Side-chain changes in an antibody Fv directed at a Chryseobacterium GLPGLI family protein

The target is a GLPGLI family protein from Chryseobacterium, or possibly one domain of it: MKNFTLIPVLILNSFLYSQQKIEIRIKRIIEFEKSYVFKFKNLKTRKVDYFFSYKKDTCDSGAKICKGKKYVIVMSEFTIPHQNDGNTYLMQIDDFTLPSDYKLYYSDNVKGLYVCK

The starting antibody Fv is: VH: EVQLLESGGGLVQPGGSLRLSCAASGFDFDDYFMSWVRQAPGKGLEWVSSITDSGGTTYYADSVKGRFTISRDNSKNTLYLQMNSLRAEDTAVYYCARPPYYSVDDSDSGGVWGQGTTVTVSS VL: QAVLTQPASLSASPGASASLTCTLRSGINVGNHYIYWYQQKPGSPPQYLLRYYSDSSKQQGSGVPSRFSGSKDASANAGILLISGLQSEDEADYYCMITQSNRWVFGGGTKLTVL

Structure prediction before any mutation:
Amino acid sequence: MKNFTLIPVLILNSFLYSQQKIEIRIKRIIEFEKSYVFKFKNLKTRKVDYFFSYKKDTCDSGAKICKGKKYVIVMSEFTIPHQNDGNTYLMQIDDFTLPSDYKLYYSDNVKGLYVCK
Amino acid sequence: EVQLLESGGGLVQPGGSLRLSCAASGFDFDDYFMSWVRQAPGKGLEWVSSITDSGGTTYYADSVKGRFTISRDNSKNTLYLQMNSLRAEDTAVYYCARPPYYSVDDSDSGGVWGQGTTVTVSS
Amino acid sequence: QAVLTQPASLSASPGASASLTCTLRSGINVGNHYIYWYQQKPGSPPQYLLRYYSDSSKQQGSGVPSRFSGSKDASANAGILLISGLQSEDEADYYCMITQSNRWVFGGGTKLTVL
């Protein structure tokens, strides 16, 4: 018996990882069932990674996130805690499975397509 | 204007190999996941394979896993499908496709498929 | 068992409406998926029509007429493509699709005949 992969449901657990203030440019916006997934370029490191927001959440006011625009967003890297059970874990948001070559971020101040004020 | 142009199809015997190419233009190719979809004569659409925008992760249908390899060269705006150990059931039109789930502000929701290239596997 | 099931064919008159169904396999809840719809005319590649998750989460493809719309029937576990005011150019094959972990899964397609 080989290669059972467990796909954990999205976990918003805060482990004592610090938030990061990241200056970014939005490259693409991917729309899934309950979430938006944003492909971004970190303008300092030049790395390309992802962050997400829930469609259900709303701002009273905020700046709309648009392709090609720059933002400064305080985000935390979303990680799966290490498991010593011999299994490989994948990060999944709706029908999007995070590719292994990317990191995933989350920000309390991004709701739907908006950076909240 | 967005264009995808497949090439490399042809007639091949069972057990043979072919390499398909898809030339992309009119959009930022290196920002998109890309896919191959095939359609056997008189049959429906079957997803074959996908690749991430960087090329770092690949996905395959069970029917082709271990035989087909998707790749891309972002410097040439080209997607590839290497097909090995071909079988009669691989006979199809092969389409290069851009995924439908990107935002409409990408201005490219129309014409996200190529015209296809025909692969015939026959003894 | 197929993941997505569509009727093989459907006929309707010009000016009428056609309701095309895409039924998800038991164990996959239609309420949890975007249903993507494609139109394919003879000799041409497929064209994206629309996607539907809910009335608040849906998207019409660029240039797709408003007479094409999506919905769901939760009791039948099905996505629905509604084409109202049928025109002769609507005669085509129609495919539904869902994504699962970055994989695409198509239905078998429905041939719509406008008579």

Binder residues carry the prefix H: (heavy chain) or L: (light chain), numbered sequentially along each chain; unprefixed residues belong to the target. All structures and outcomes are computed predictions, and real binding may differ.

At the outset, CDR-H3 pairs with the backbone of the target strand at Ile29 and Glu31. Heavy-chain aspartates meet the basic Lys27, Arg28, Lys39 and Lys67, while CDR-H2 lies against the loop from Pro99 to Tyr102. The light chain covers Glu31 to Lys34 and reaches Lys55, Asp95 and Thr97.

(1) The binder with L:His33Tyr/L:Thr99Tyr is predicted to underperform the current lead, here the starting design. Both original residues graze Asp95, and the histidine also grazes Glu33. Neither tyrosine finds a lasting partner, and hydrogen bonds to Arg28 and Lys55 are lost elsewhere.

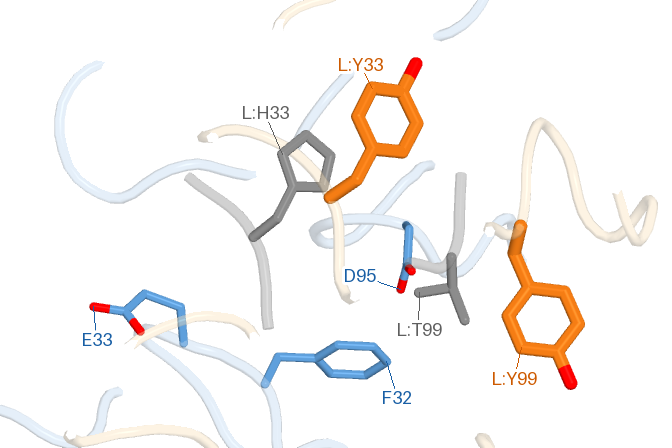
L:His33Tyr/L:Thr99Tyr near Phe32, Glu33 and Asp95, with old side chains gray, new ones orange and target residues blue. In every panel, a dashed line is a polar contact in that particular model; the text counts only contacts that most of the models share.

(2) For H:Thr52Ser, the model expects binding to rise. This CDR-H2 residue sheds a methyl group yet still rests on Pro99, so its own contacts do not explain the gain. Hydrogen bonds rearrange elsewhere, with H:Tyr102 now bonding to the Glu31 backbone. The mutant becomes the current lead.

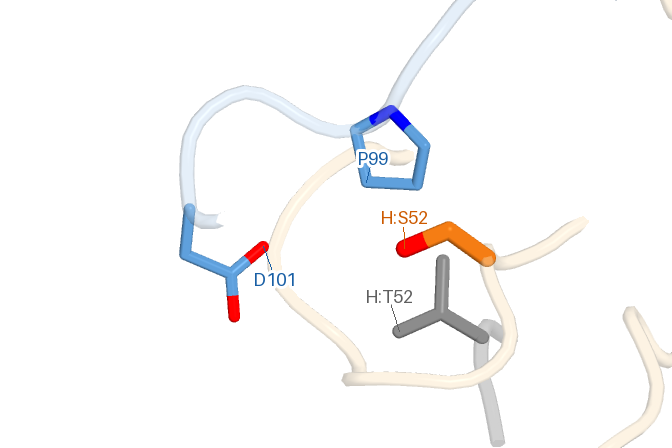
H:Thr52Ser beside Pro99 and Asp101.

(3) Owing to H:Asp53Tyr, the modelled complex weakens greatly. The CDR-H2 aspartate forms a salt bridge with Lys39, hydrogen-bonds to Tyr50 and lies against the target's Tyr102. The mutant cannot be placed reliably, perhaps because tyrosine removes the charge while adding bulk.

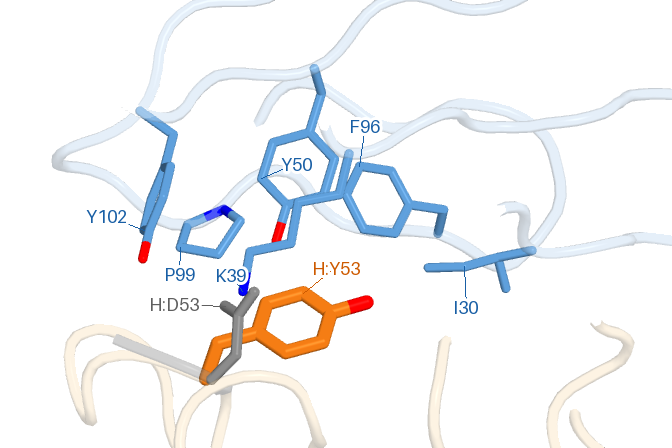
H:Asp53Tyr with the target's Lys39, Tyr50 and Tyr102.

(4) The predicted outcome of H:Ser54Tyr/H:Tyr101Leu/L:Tyr53Asn/L:Asn102Lys is a large loss of engagement. In the current lead, H:Ser54 hydrogen-bonds to Asp101, H:Tyr101 covers Ile30 and Phe32, L:Tyr53 meets Glu33, and L:Asn102 lies along Asp95 to Thr97. No dependable binding arrangement emerges, and no single change can be blamed.

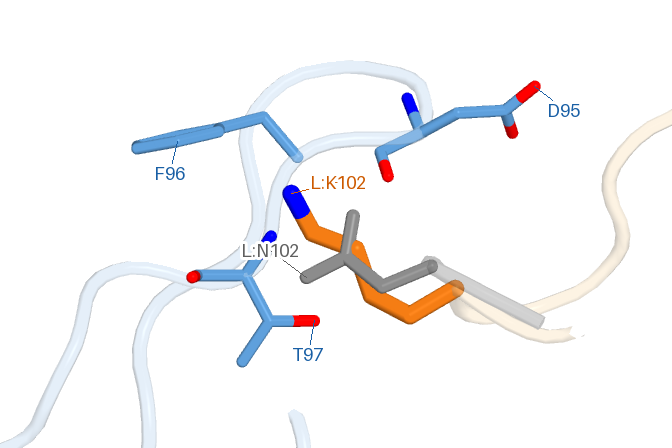
L:Asn102Lys, laid onto the earlier design's pose, beside Asp95, Phe96 and Thr97.

(5) For H:Asp53Glu/H:Tyr102Phe/H:Asp105Arg/L:Asn102Ser, the call is that predicted binding is sharply down. The mutant's position on the target is uncertain. Arginine would bring positive charge to where H:Asp105 contacts Lys67, and glutamate would lengthen the partner of Lys39, but these possible causes cannot be separated from the accompanying changes.

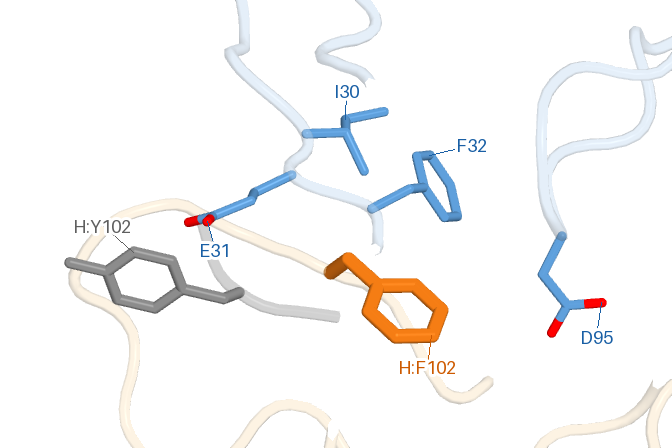
H:Tyr102Phe near Ile30, Glu31, Phe32 and Asp95.

(6) Assuming the binder acquires H:Tyr102His, the complex is expected to be about as stable as before. Histidine keeps both the packing against Glu31 and the backbone hydrogen bond to it, suggesting that this CDR-H3 position does not need tyrosine specifically. The change is not carried forward.

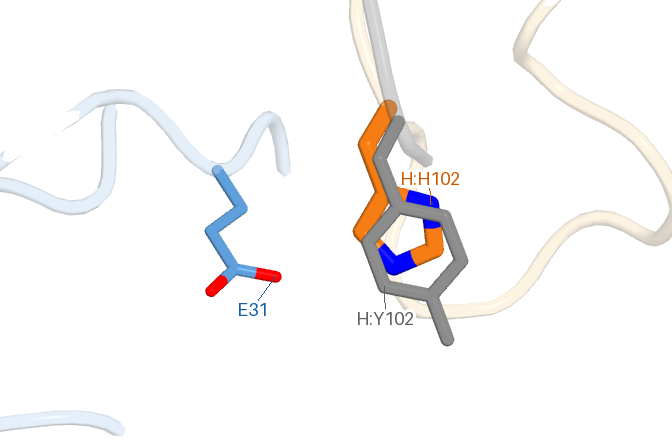
H:Tyr102His beside Glu31.

(7) The binder with H:Tyr101Arg/H:Val104Ala is predicted to fall short of the current lead. Arginine retains Phe32 and gains a salt bridge with Glu33, but leaves Ile30. Alanine loses valine's packing against Ile29, Tyr36 and Leu113, along with its backbone bond to Ile29. The new ion pair apparently cannot repay the lost hydrophobic contact.

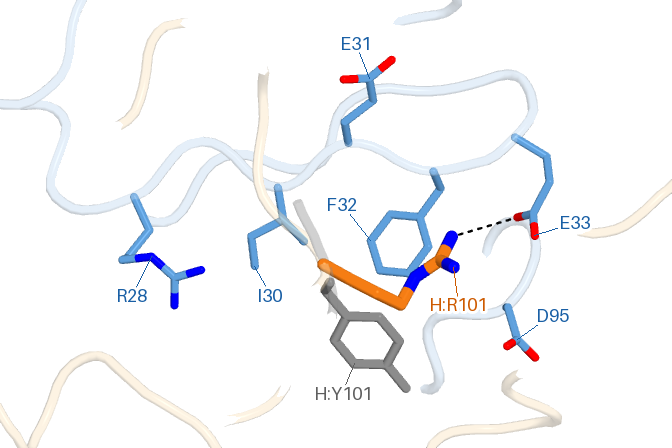
H:Tyr101Arg among Ile30, Phe32 and Glu33.

(8) For L:Tyr34Pro, the model expects binding to fall steeply. The CDR-L1 tyrosine hydrogen-bonds to Glu31 and Lys55 and leans on Phe32 and Glu33, whereas proline, with neither aromatic ring nor hydroxyl, holds no persistent contact. CDR-H3 also loses backbone bonds to Ile29 and Glu31, so the disturbance seems to spread.

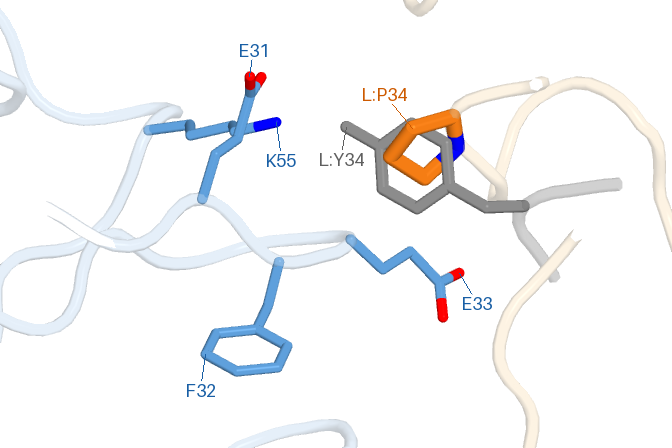
L:Tyr34Pro with Glu31, Phe32, Glu33 and Lys55.

(9) Owing to H:Tyr59Phe/L:His33Arg, the computed complex strengthens. In CDR-H2, phenylalanine settles against Thr97, which tyrosine only brushed, while arginine remains as marginal to Glu33 as histidine was. Elsewhere, H:Asp28 and H:Asp31 gain salt bridges with Arg28. Neither change can be credited alone, and both pass into the current lead.

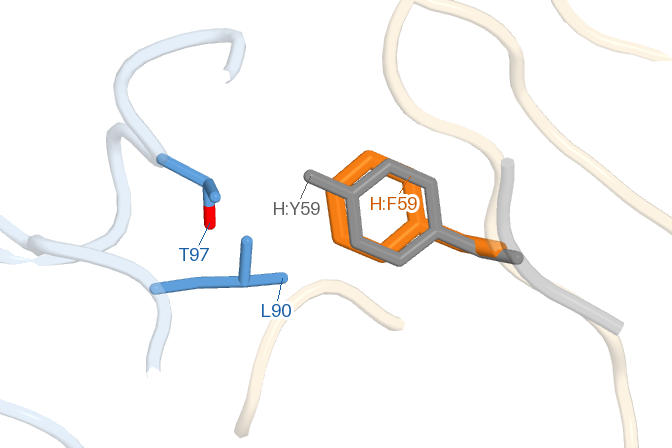
H:Tyr59Phe near Leu90 and Thr97.

(10) The predicted outcome of H:Ser103Asp is essentially unaltered engagement. Aspartate keeps the backbone bond to Ile29 and forms salt bridges with Arg28 and Lys67. H:Asp106 also gains a bridge to Lys67, but H:Asp105 and H:Asp108 lose theirs, so this already acidic loop may simply be exchanging partners. The current lead stands.

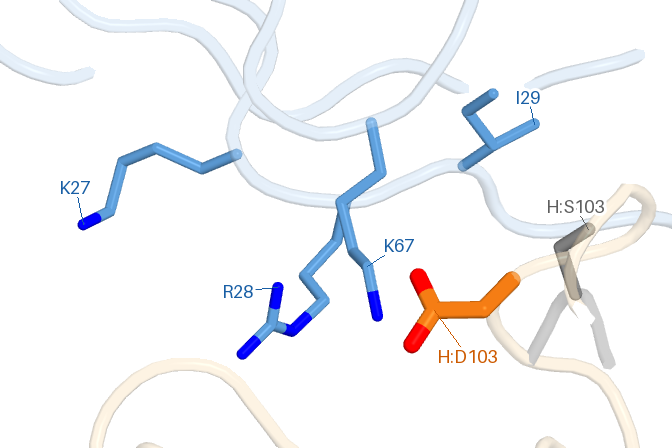
H:Ser103Asp with Arg28, Ile29 and Lys67.

(11) For H:Phe33Leu/H:Pro99Asp/L:Ser101Asn/L:Trp104Leu, the call is that predicted binding is up. In CDR-H3, H:Asp99 forms a salt bridge with Arg28, where proline had no stable contact. In CDR-L3, L:Asn101 trades serine's backbone bond to Asp95 for a hydrogen bond to Asn3 and packing against Leu90. H:Leu33 gives up most of phenylalanine's contact with Phe96 and Pro99, and L:Leu104, like the tryptophan, has no regular target partner. The binder shifts, and H:Asp28 moves from Arg28 to Lys67. The changes enter the current lead together, their separate contributions unresolved.

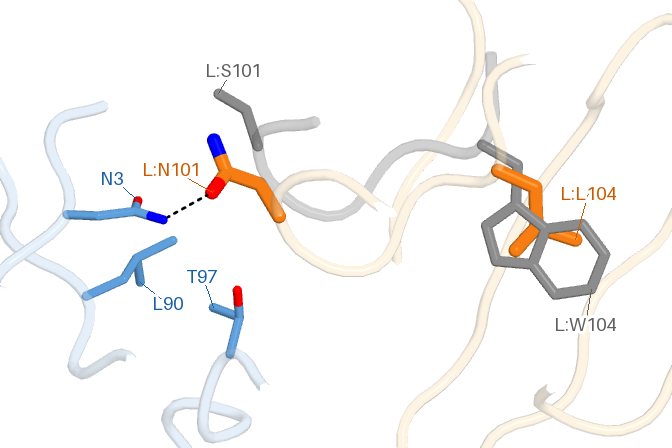
L:Ser101Asn/L:Trp104Leu near Asn3, Leu90 and Thr97, with the old binder laid onto the new pose.

(12) Assuming the binder acquires H:Ser103Val, the complex is expected to be less stable. Serine now hydrogen-bonds to Arg28, whereas valine can only rest against it. Since aspartate was tolerated in the earlier lead, this position appears to prefer a polar side chain.

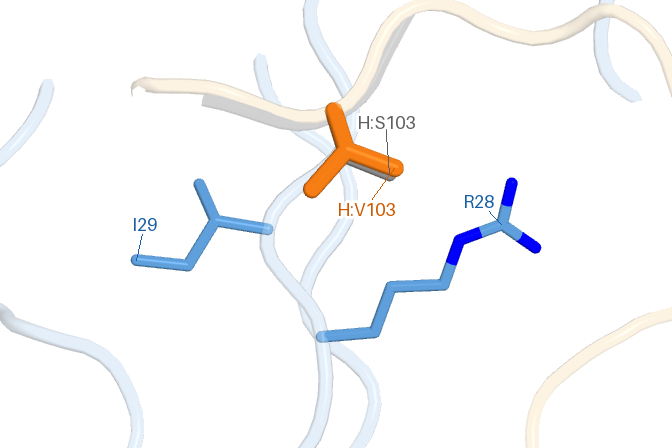
H:Ser103Val beside Arg28 and Ile29.

(13) The binder with H:Asp99Ser is predicted to trail the current lead by a wide margin. Serine loses the salt bridge with Arg28 and finds no replacement, and the backbone bond between H:Tyr101 and Arg28 also goes. Contacts gained elsewhere do not compensate. This isolated change suggests that the carboxylate is an important part of mutant 11.

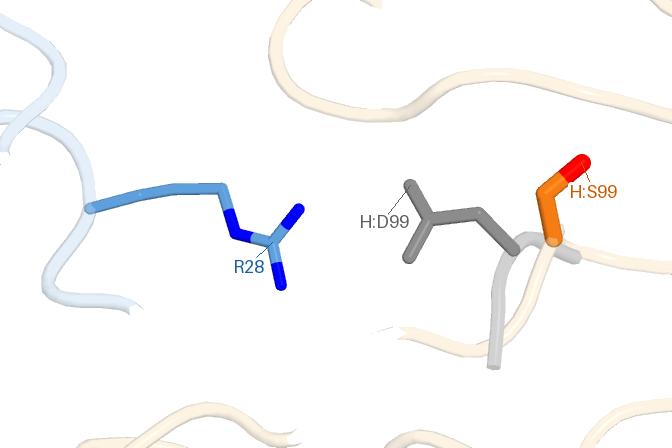
H:Asp99Ser beside Arg28.

(14) For H:Tyr102Val/L:Ser57Lys, the model expects binding to fall. Valine preserves the backbone bond to Glu31 but not the packing against it. In CDR-L2, a serine lying against Glu33 becomes a lysine close to Lys55. Lost packing, repulsion between like charges, or both may be responsible.

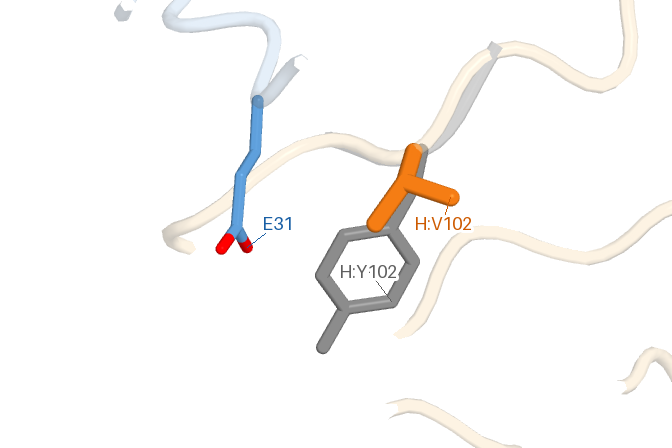
H:Tyr102Val beside Glu31.

(15) Owing to H:Asp53Asn, the modelled complex weakens severely. In the current lead, the aspartate pairs with Lys39 and hydrogen-bonds to the target's Tyr50 and Tyr102. Asparagine is almost the same size but neutral, and the mutant yields no trustworthy placement, which points to a need for the charge.

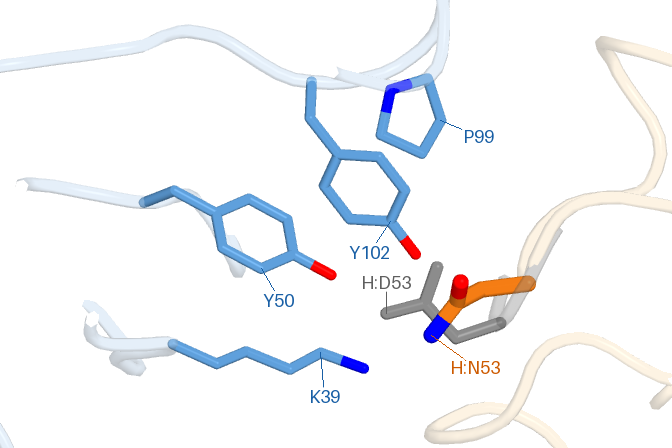
H:Asp53Asn with the target's Lys39, Tyr50, Pro99 and Tyr102.

(16) The predicted outcome of H:Asp53Ser is a large loss of engagement. Serine hydrogen-bonds to Lys39, but the salt bridge and the contacts with the target's Tyr50 and Tyr102 disappear, and the binder moves. A neutral hydroxyl seems a poor substitute for the carboxylate.

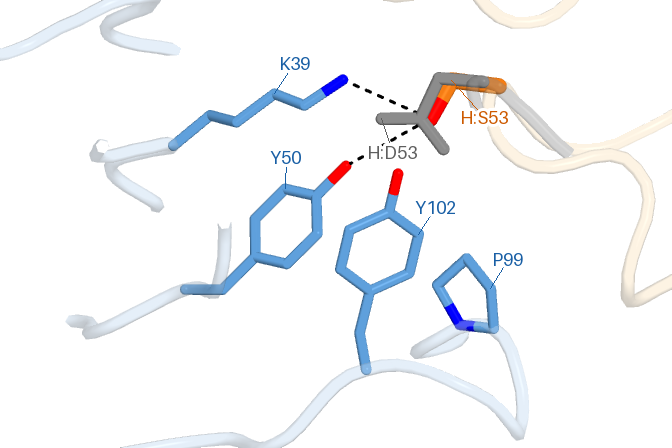
H:Asp53Ser with the target's Lys39, Tyr50, Pro99 and Tyr102.

The best design overall is mutant 11, which carries H:Phe33Leu/H:Thr52Ser/H:Tyr59Phe/H:Pro99Asp and L:His33Arg/L:Ser101Asn/L:Trp104Leu. It is predicted to bind far better than the starting Fv, through a confidently modelled interface.

Its sequence is: VH: EVQLLESGGGLVQPGGSLRLSCAASGFDFDDYLMSWVRQAPGKGLEWVSSISDSGGTTFYADSVKGRFTISRDNSKNTLYLQMNSLRAEDTAVYYCARDPYYSVDDSDSGGVWGQGTTVTVSS VL: QAVLTQPASLSASPGASASLTCTLRSGINVGNRYIYWYQQKPGSPPQYLLRYYSDSSKQQGSGVPSRFSGSKDASANAGILLISGLQSEDEADYYCMITQNNRLVFGGGTKLTVL

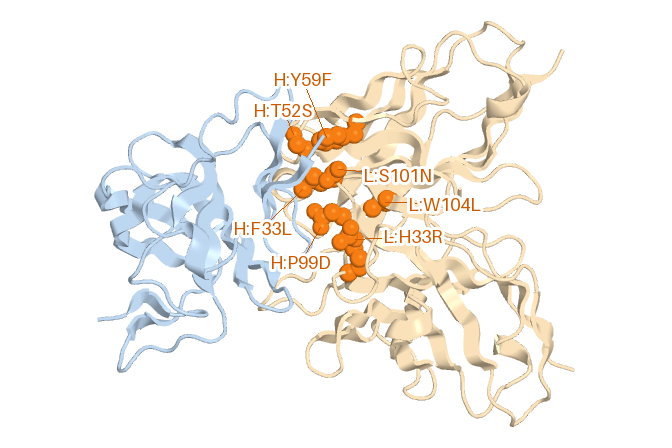
The whole final complex, with the target pale blue, the binder pale orange and side chains that differ from the start as orange spheres.

Against this target, the predictions favor well-placed carboxylates facing basic residues, above all H:Asp53 at Lys39 and H:Asp99 at Arg28, together with the aromatic L:Tyr34 against Phe32 and Glu33. Hydrophobic packing by H:Tyr101 and H:Val104 along Ile29 to Phe32 also appears useful, although the evidence comes from combined changes. Serine is preferred to threonine at H:52, H:102 accepts tyrosine or histidine, and H:103 suits a small polar residue. H:Phe59 and L:Asn101 add contacts but are supported only as parts of larger sets.

The predictions argue against neutralizing H:Asp53 or H:Asp99, against proline at L:34 and valine at H:103, and more tentatively against positive charge near Lys55 or Lys67. Extra acid at H:103 brings no expected gain, so the placement of negative charge appears to matter more than its amount.